# An antibody Fv against the toluene-4-monooxygenase gamma subunit

The target was the gamma subunit of the hydroxylase component of toluene-4-monooxygenase from Ectopseudomonas mendocina. The site spanned helix, strand and loop, mixing charged side chains with hydrophobic ones.

Target sequence: SAFPVHAAFEKDFLVQLVVVDLNDSMDQVAEKVAYHCVNRRVAPREGVMRVRKHRSTELFPRDMTIAESGLNPTEVIDVVFEE

Starting Fv: VH: EVQLVESGGGLVQPGGSLRLSCAASGFTFSSYSMNWVRQAPGKGLEWVGEIKFKSKKYTTHYAESVKGRFTISRDDSKNSLYLQMNSLKTEDTAVYYCARERKIVYYAYGGSGGLDPWGQGTTVTVSS VL: DIVMTQTPLSLSVTPGQPASISCKSSQSLEDSYGNAKLNWVLQKPGQSPQRLIYEVSFRASGVPDRFSGSGSGTDFTLKISRVEAEDVGVYYCMQGLQPPTFGQGTKLEIK

Structure prediction before any mutation:
């Protein structure tokens, strides 16, 4: 159930294609995206990551799955720090 | 500023019940796992239990010494954490602290940053 | 349960001198990614505990750089390069790999 997304991680200057799973929660999605960005182009930090559809003001619930989100494959998401 | 404030401590007889509260402010309470830790007079720290957040289904875990007698709950709309203590024993006498579990992002998963902050504590005395 | 053993349990140090506290766990604290879930907590006299070091070596915000943590697997060390009067209190190591458990504490005093 591979599901590709384009991910824009907070403070990263690149948008990367990241393969997630249809059954991944938004927390799991954020972790998979962070793997490609943090301790590379973005410094490690404390905080809670949240996921939203690109440029949306609405954050997805943390326990929502990709399958439940209404996202289409290859769509752009943002991963941001809540605080 | 980030704060945790415990309340509800007091004197209670063995076999009694008591409910502690922890009021949170200065952070998004609903996003964090929360913990209770206690300290008997003149002794070290002892973890009591935890409650996860919504996306982890509010799962709770307890130290063996309190399992079946203590219940942790939370009300995210009130930024509040609770500890219901039943069937209290003299060995439950302690200062009870609430503490927030920190999350660190620097690997493929969200690592734990330990407990920060801790509240000021509330004293429970179980005595005849 | 993971047992955490601290040595020494009490330490008396002349101001300006170094101090070292050992913490040993009954099993490896490394998670599946190889990161050790070892934290250090300080409780100053009359105060609630405060986070000092997390994940072996990362200093909490506001903690002076004279504090450093190191170690891996089952063996961990907290060092204070130059002890100051404000450093008095009880130091606990804490594991976060399973439901948390604490060491017995090490009381640091000024000689």
């Amino acid at each position: 159930s591979a599901f590709p997304v384009h991910a824009a991680f907070e403070k990263d200057f690149l948008v990367q294609l990241v393969v997630v799973d249809l059954n991944d929660s938004m927390d799991q999605v954020a972790e998979k995206v962070a793997y490609h960005c943090v301790n590379r182009r973005v410094a490690p930090r404390e905080g809670v990551m949240r996921v939203r559809k690109h440029r949306s003001t609405e954050l997805f619930p943390r326990d929502m799955t990709i399958a439940e989100s209404g996202l289409n494959p290859t769509e752009v998401i943002d991963v941001v720090f809540e605080e | 500023e980030v704060q945790l404030v415990e309340s509800g401590g007091g004197l209670v007889q063995p076999g009694g019940s008591l409910r502690l509260s922890c009021a949170a402010s200065g952070f998004t309470f609903s996003s964090y796992s929360m913990n209770w830790v206690r300290q008997a007079p003149g002794k070290g720290l002892e973890w009591v239990g935890e409650i996860k957040f919504k996306s982890k289904k509010y799962t709770t875990h307890y130290a063996e010494s309190v399992k079946g007698r203590f219940t942790i709950s939370r009300d995210d709309s009130k930024n509040s954490l609770y500890l219901q203590m039943n069937s209290l024993k003299t060995e439950d006498t302690a200062v009870y602290y609430c503490a927030r579990e920190r999350k660190i992002v620097y690997y493929a998963y969200g690592g734990s940053g330990g407990l920060d902050p801790w509240g000021q504590g509330t004293t429970v005395t179980v005595s005849s | 349960d993971i047992v955490m053993t601290q040595t020494p349990l009490s330490l008396s140090v002349t101001p300006g001198q170094p101090a070292s506290i050992s913490c040993k766990s009954s099993q490896s604290l490394e998670d599946s990614y190889g990161n050790a879930k070892l934290n250090w907590v300080l409780q100053k006299p009359g105060q609630s505990p405060q986070r000092l070091i997390y994940e072996v070596s990362f200093r909490a915000s506001g903690v002076p750089d004279r504090f450093s943590g190191s170690g891996s697997g089952t063996d961990f060390t907290l060092k204070i390069s130059r002890v100051e009067a404000e450093d008095v209190g009880v130091y606990y190591c804490m594991q976060g790999l399973q439901p948390p458990t604490f060491g017995q504490g090490t009381k640091l005093e000024i000689k």

Every structure and binding outcome here came from computation, not experiment. Numbering is sequential along each chain, not by an antibody scheme. Binder residues are marked VH or VL, and unmarked residues are the target's. Each step was made on, and compared with, the working design, meaning the best variant up to that point.

## CDR-H1 and CDR-H3

Step 1 combined VH Y32H, S33A and K103R. VH Tyr32 lay against Val48 and hydrogen-bonded to Glu83, VH Ser33 had no stable contact, and VH Lys103 made a salt bridge to Glu31 and a main-chain hydrogen bond to Gly47. Predicted binding was about unchanged, and the set was not kept. The histidine held Glu83 but lost Val48. The arginine preserved both of lysine's interactions, as its chemistry would suggest, though its charge sat near the like charge of Arg62.

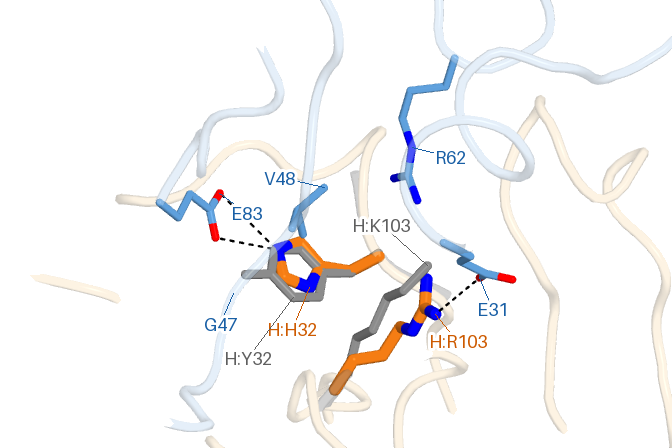
VH K103R and Y32H, with old side chains gray, new ones orange, and target Glu31, Gly47, Val48, Arg62 and Glu83 blue. The close-ups each come from a single predicted structure, whose polar contacts are dashed; only those that persist from model to model count as bonds in the text.

Step 2 tried VH T28S, R102G and K103T. VH Thr28 touched Glu82 and Glu83, while VH Arg102 and VH Lys103 formed salt bridges with Glu46 and Glu31, respectively. The substitutions were predicted to be tolerated, without displacing the working design. Both bridges went, but VH Thr103 retained the Gly47 bond, VH Ser28 hydrogen-bonded to Glu82, and VH Tyr107 reached Arg40. The new contacts may have offset the losses.

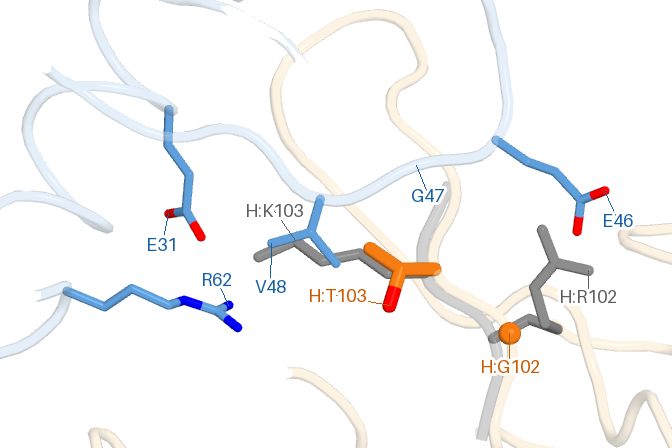
VH K103T and R102G with target Glu31, Glu46, Gly47, Val48 and Arg62.

In step 3 came VH S31R, K103N and V105A. Besides the lysine at Glu31, these replaced a serine fitted among Val48, Arg62 and Glu82, and a valine resting on Val38, Met49 and Phe81. This variant was predicted to bind worse. It could not be placed reliably, so crowding by arginine and lost hydrophobic packing remained guesses.

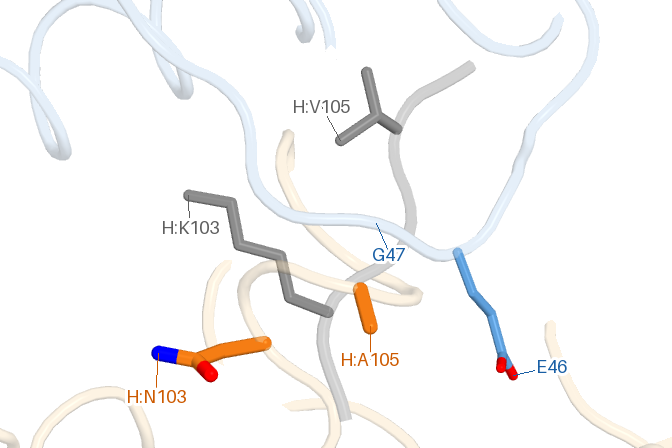
VH V105A and K103N near target Glu46 and Gly47, with the old binder superposed on the new pose.

Step 4 paired VH Y107Q with VH G110V. The tyrosine grazed Ala34 and Tyr35, and the glycine backbone hydrogen-bonded to Glu31. By the model, binding was about as likely as before, and the starting design stayed. The pose was too uncertain to interpret.

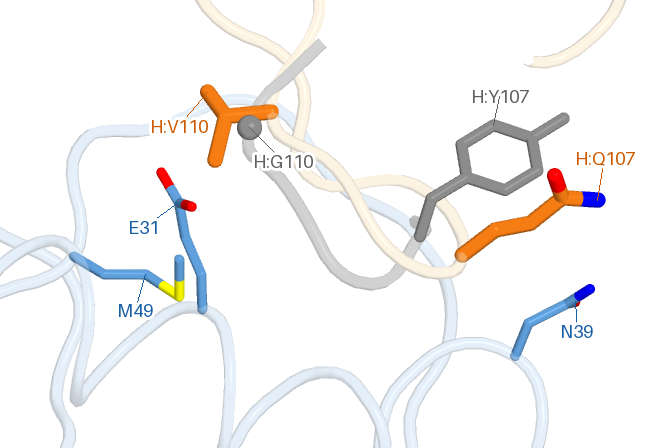
VH Y107Q and G110V with target Glu31, Asn39 and Met49.

Step 5 joined VH Y32H and Y107Q, replacing the tyrosine at Val48 and Glu83 and the one skimming the helix. The pair was predicted to improve binding and became the working design. VH His32 only brushed Val48, while VH Gln107 settled against Asn39. A slimmer, flexible side chain may have suited the end of the helix, although neither substitution was tested alone.

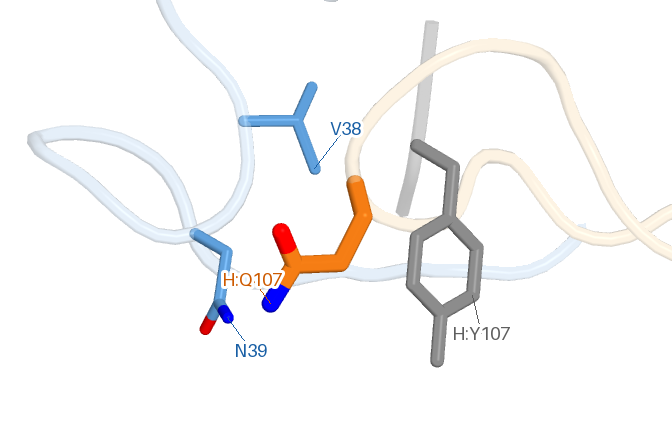
VH Y107Q beside target Val38 and Asn39.

Step 6 introduced VH T28Y, S31W, R102N and I104Y. The threonine and serine both contacted Glu82, the arginine paired with Glu46, and the isoleucine lightly touched Arg45 and Glu46. The set was predicted to impair binding severely. No dependable pose emerged; three new aromatic rings may have been too bulky.

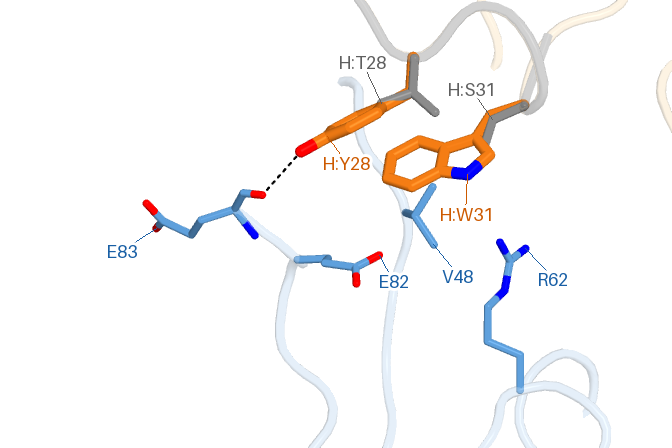
VH S31W and T28Y with target Val48, Arg62, Glu82 and Glu83, the old binder overlaid on the new pose.

## The loops facing Arg62 and Glu31

Step 7 made VH F53Y, K103E and G110V. In the working design, VH Phe53 leaned on Arg62, VH Lys103 held only its main-chain bond to Gly47, and VH Gly110 had no lasting contact. The variant was predicted to bind far better, and all three were carried forward.

VH Tyr53 added a hydrogen bond to Arg62, and VH Glu103 formed a salt bridge with the same arginine while keeping the Gly47 bond. VH Val110 packed against Glu31, and VH Gln107 gained hydrogen bonds to the Tyr35 backbone. Giving Arg62 a hydroxyl and a carboxylate, in place of a nearby positive charge, plausibly helped, but the credit belonged to the whole set.

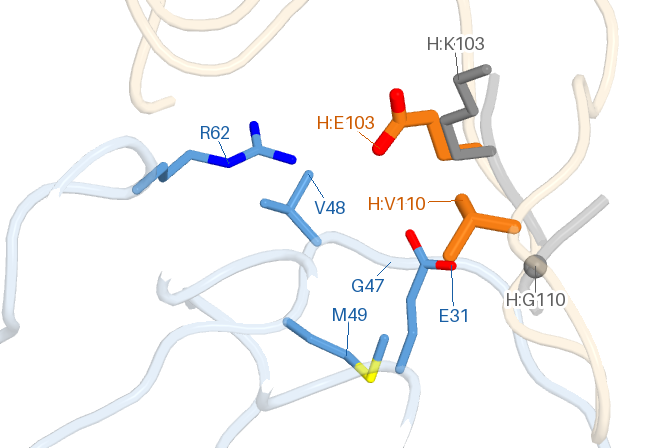
VH K103E and G110V among target Glu31, Gly47, Val48, Met49 and Arg62.

## CDR-H3 along the helix, and the surrounding loops

Step 8 combined VH A108G with VL N35Y and G96S. The alanine just reached Tyr35, and neither VL residue held the target. The combination was predicted to be strongly damaging. VH Gly108 skimmed Glu31, Ala34 and Tyr35, and VH Gln107 lost its hydrogen bonds to Tyr35, suggesting a looser hold on the helix.

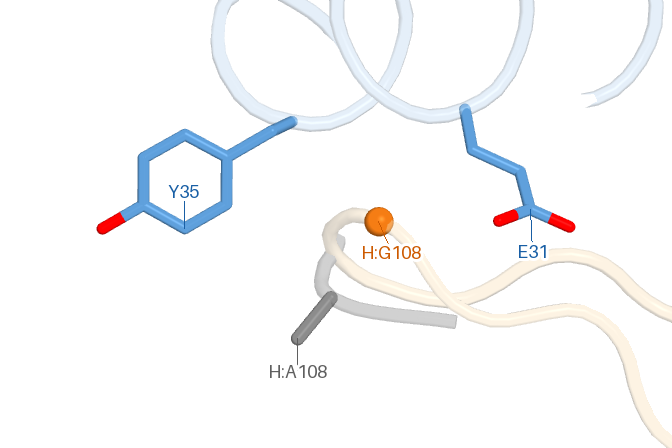
VH A108G with target Glu31 and Tyr35.

Step 9 again put VH A108G beside Tyr35, now with VL P99Y at a proline that made no regular contact. By the model, this design was less likely to bind. The glycine touched the target only lightly, and VH Gln107 lost both hydrogen bonding and packing at Tyr35. Added loop flexibility may have been responsible in this background.

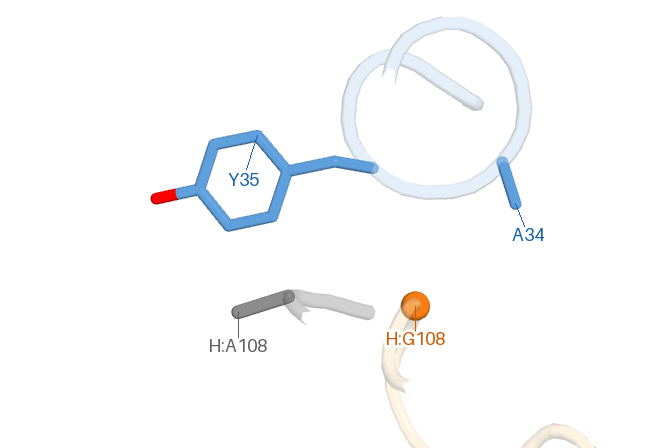
VH A108G near target Ala34 and Tyr35, with the old binder superposed on the new pose.

In step 10, VH R102H and Y106W replaced the arginine paired with Glu46 and a tyrosine that brushed Ala34, Val38 and Pro44. Much worse binding was predicted, with no trustworthy pose. Histidine, mostly neutral, is a poor salt-bridge partner, but losing that bridge had been tolerated in step 2, so the shape of either new ring may also have mattered.

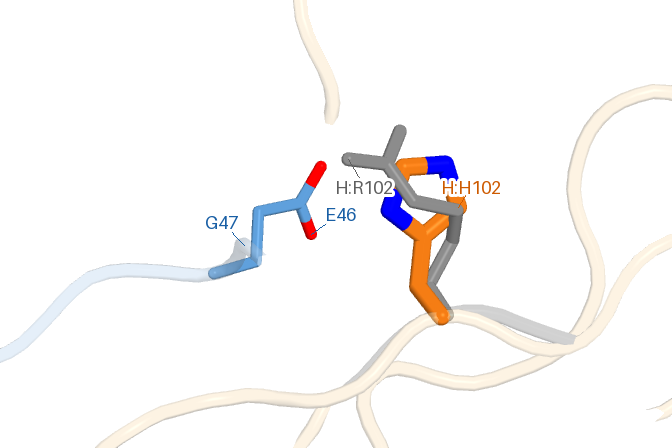
VH R102H beside target Glu46 and Gly47.

Step 11 tested VH V105Q and A108Y. The valine sat on Met49 and Phe81 with its backbone bonded to Arg45, and the alanine grazed Tyr35. Together they were predicted to impair binding greatly. The glutamine kept the valine's contacts and the tyrosine lay against Tyr35, but VH Gln107 lost its main-chain bond to Tyr35 and its contact with Val38. A polar amide on a hydrophobic patch, or a bulky ring shifting the loop, could have explained the cost.

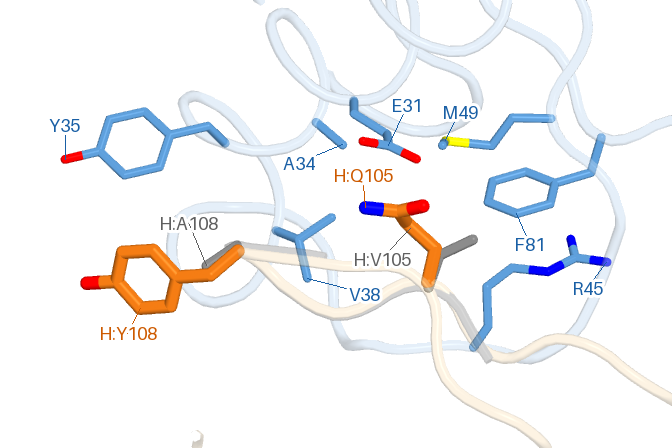
VH V105Q and A108Y with target Tyr35, Val38, Arg45, Met49 and Phe81.

Step 12 brought together VH A108G with VL G96S and P99Y; of the old residues, only the alanine reached the target, at Tyr35. The trio was predicted to be tolerated but was not adopted. The glycine again skimmed the helix, and VH Gln107 lost its main-chain bond to Tyr35 while keeping its side-chain one. Relative to step 9, VL Ser96 apparently compensated indirectly, since it made no stable contact itself.

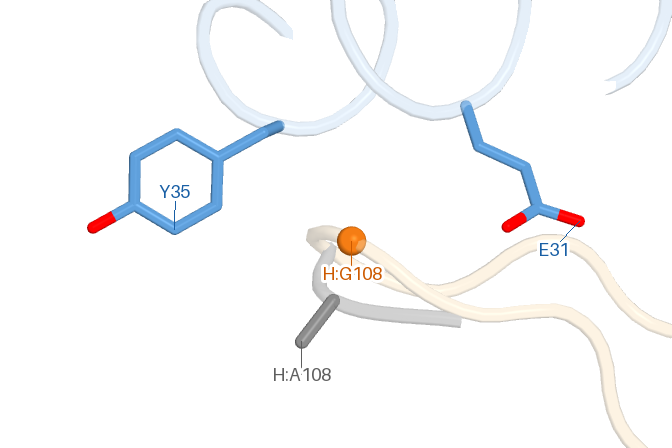
VH A108G alongside target Glu31 and Tyr35.

Step 13 made VH Q107P with VL K37L and A60S. The glutamine hydrogen-bonded to Tyr35 and lay against it, Val38 and Asn39; the VL residues had no persistent contacts. The model made this variant far less likely to bind. Proline kept the packing and the main-chain bond, but lacked the amide that had reached the Tyr35 backbone. That loss, a stiffer loop or the VL changes may have contributed.

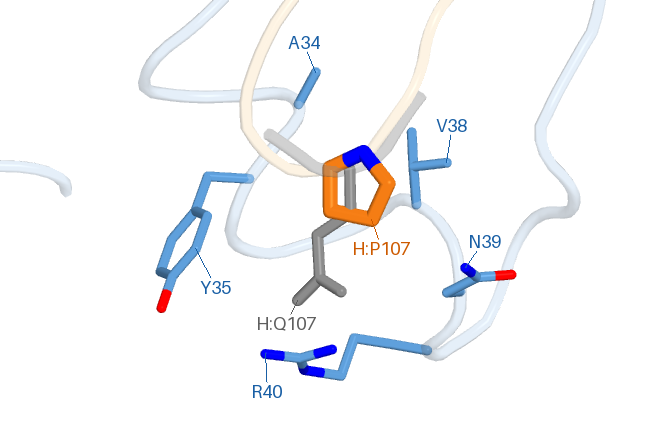
VH Q107P with target Ala34, Tyr35, Val38, Asn39 and Arg40.

Step 14 tried VH S55R, R102H and A108S. The serine rested on Arg62 and Asp63, the arginine paired with Glu46, and the alanine brushed Tyr35. These were predicted to be very damaging. The pose was unreliable, though a long cationic side chain near Arg62 was one suspect, and the histidine shared with step 10 another.

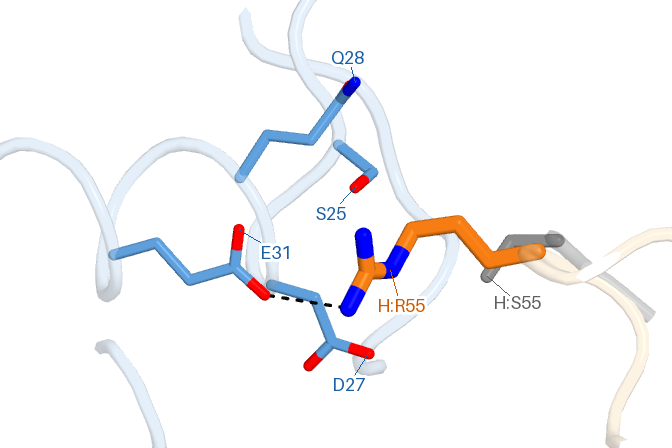
VH S55R with target Ser25, Asp27, Gln28 and Glu31, the old binder overlaid on the new pose.

Step 15 combined VH A108G with VL F58K, G96S and P99Y. The alanine lightly touched Tyr35, and none of the VL residues engaged the target steadily. The set was predicted to be advantageous and became the working design. The glycine grazed the helix, and VH Gln107 gave up its main-chain bond to Tyr35. Only VL F58K distinguished this from step 12, yet the lysine made no stable contact to explain the gain. Longer-range attraction to the acidic target was one possibility.

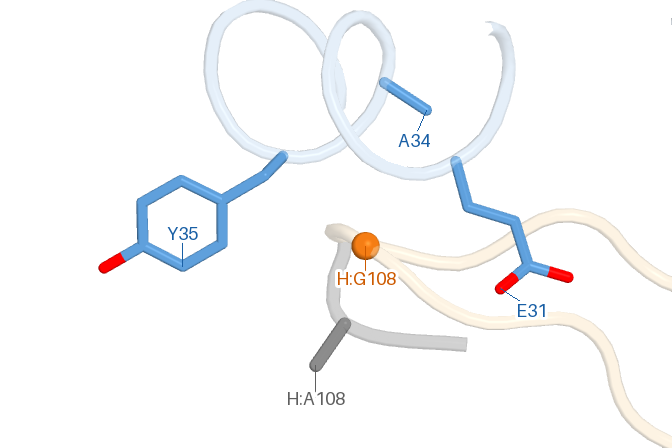
VH A108G with target Glu31, Ala34 and Tyr35.

Step 16 introduced VH Q107Y and G113Y. The glutamine bonded to the Tyr35 backbone and contacted Val38, while the glycine just reached Glu46. The variant was predicted to bind far worse and could not be positioned with confidence. Tyrosine had been accommodated at VH 107 in the starting design, but here it removed the amide, and the second ring may have lacked room.

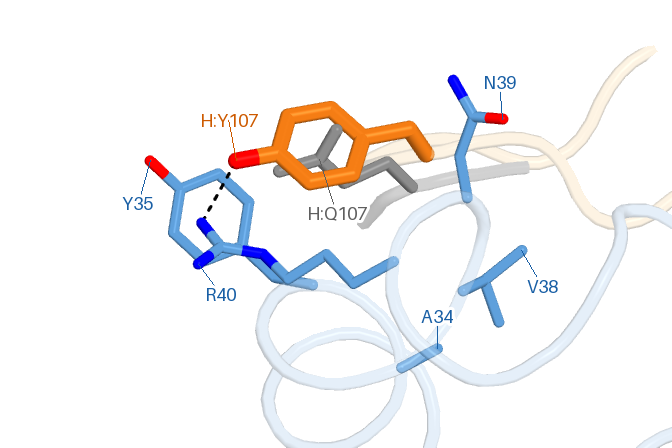
VH Q107Y among target Ala34, Tyr35, Val38, Asn39 and Arg40.

## The interface as a whole

The best design of the series came from step 15, carrying VH Y32H, F53Y, K103E, Y107Q, A108G and G110V with VL F58K, G96S and P99Y. It was predicted to bind far better than the start, with a confidently modelled interface.

Final Fv: VH: EVQLVESGGGLVQPGGSLRLSCAASGFTFSSHSMNWVRQAPGKGLEWVGEIKYKSKKYTTHYAESVKGRFTISRDDSKNSLYLQMNSLKTEDTAVYYCAREREIVYQGYVGSGGLDPWGQGTTVTVSS VL: DIVMTQTPLSLSVTPGQPASISCKSSQSLEDSYGNAKLNWVLQKPGQSPQRLIYEVSKRASGVPDRFSGSGSGTDFTLKISRVEAEDVGVYYCMQSLQYPTFGQGTKLEIK

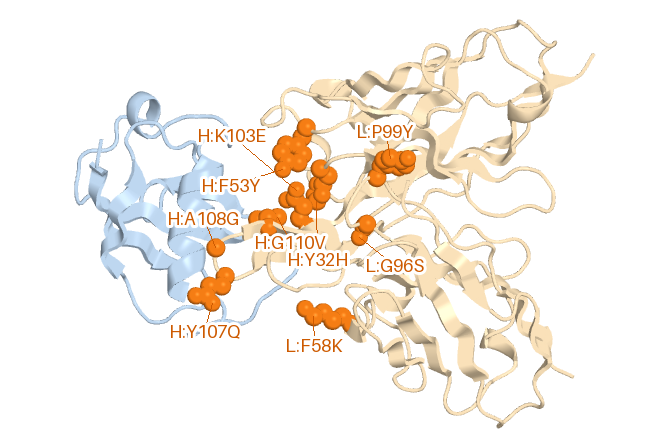
The final complex, with the target pale blue, the binder pale orange and side chains that differ from the start as orange spheres.

The predictions favored a CDR-H3 fastened to the target's backbone: VH Glu103 to Gly47, VH Val105 to Arg45, and the VH Gln107 amide to Tyr35. They preferred a compact hydrophobic residue at VH 105, over Met49 and Phe81. The largest gain came with VH Tyr53 and VH Glu103 near Arg62 and VH Val110 at Glu31, although the glutamate's salt bridge did not persist in the final model.

Around that core, small polar residues at VH 28, 31 and 55 met Glu82, Arg62 and Asp27, and VH His32 bonded to Glu83. VH Arg102, VL Arg51 and VL Tyr54 surrounded Glu46, and lysine was favored over phenylalanine at VL 58. The predictions disfavored combinations with bulky residues at VH 31, 55, 108 or 113, alanine or glutamine at VH 105, histidine at VH 102, or loss of VH Gln107, though none of those changes was tested singly.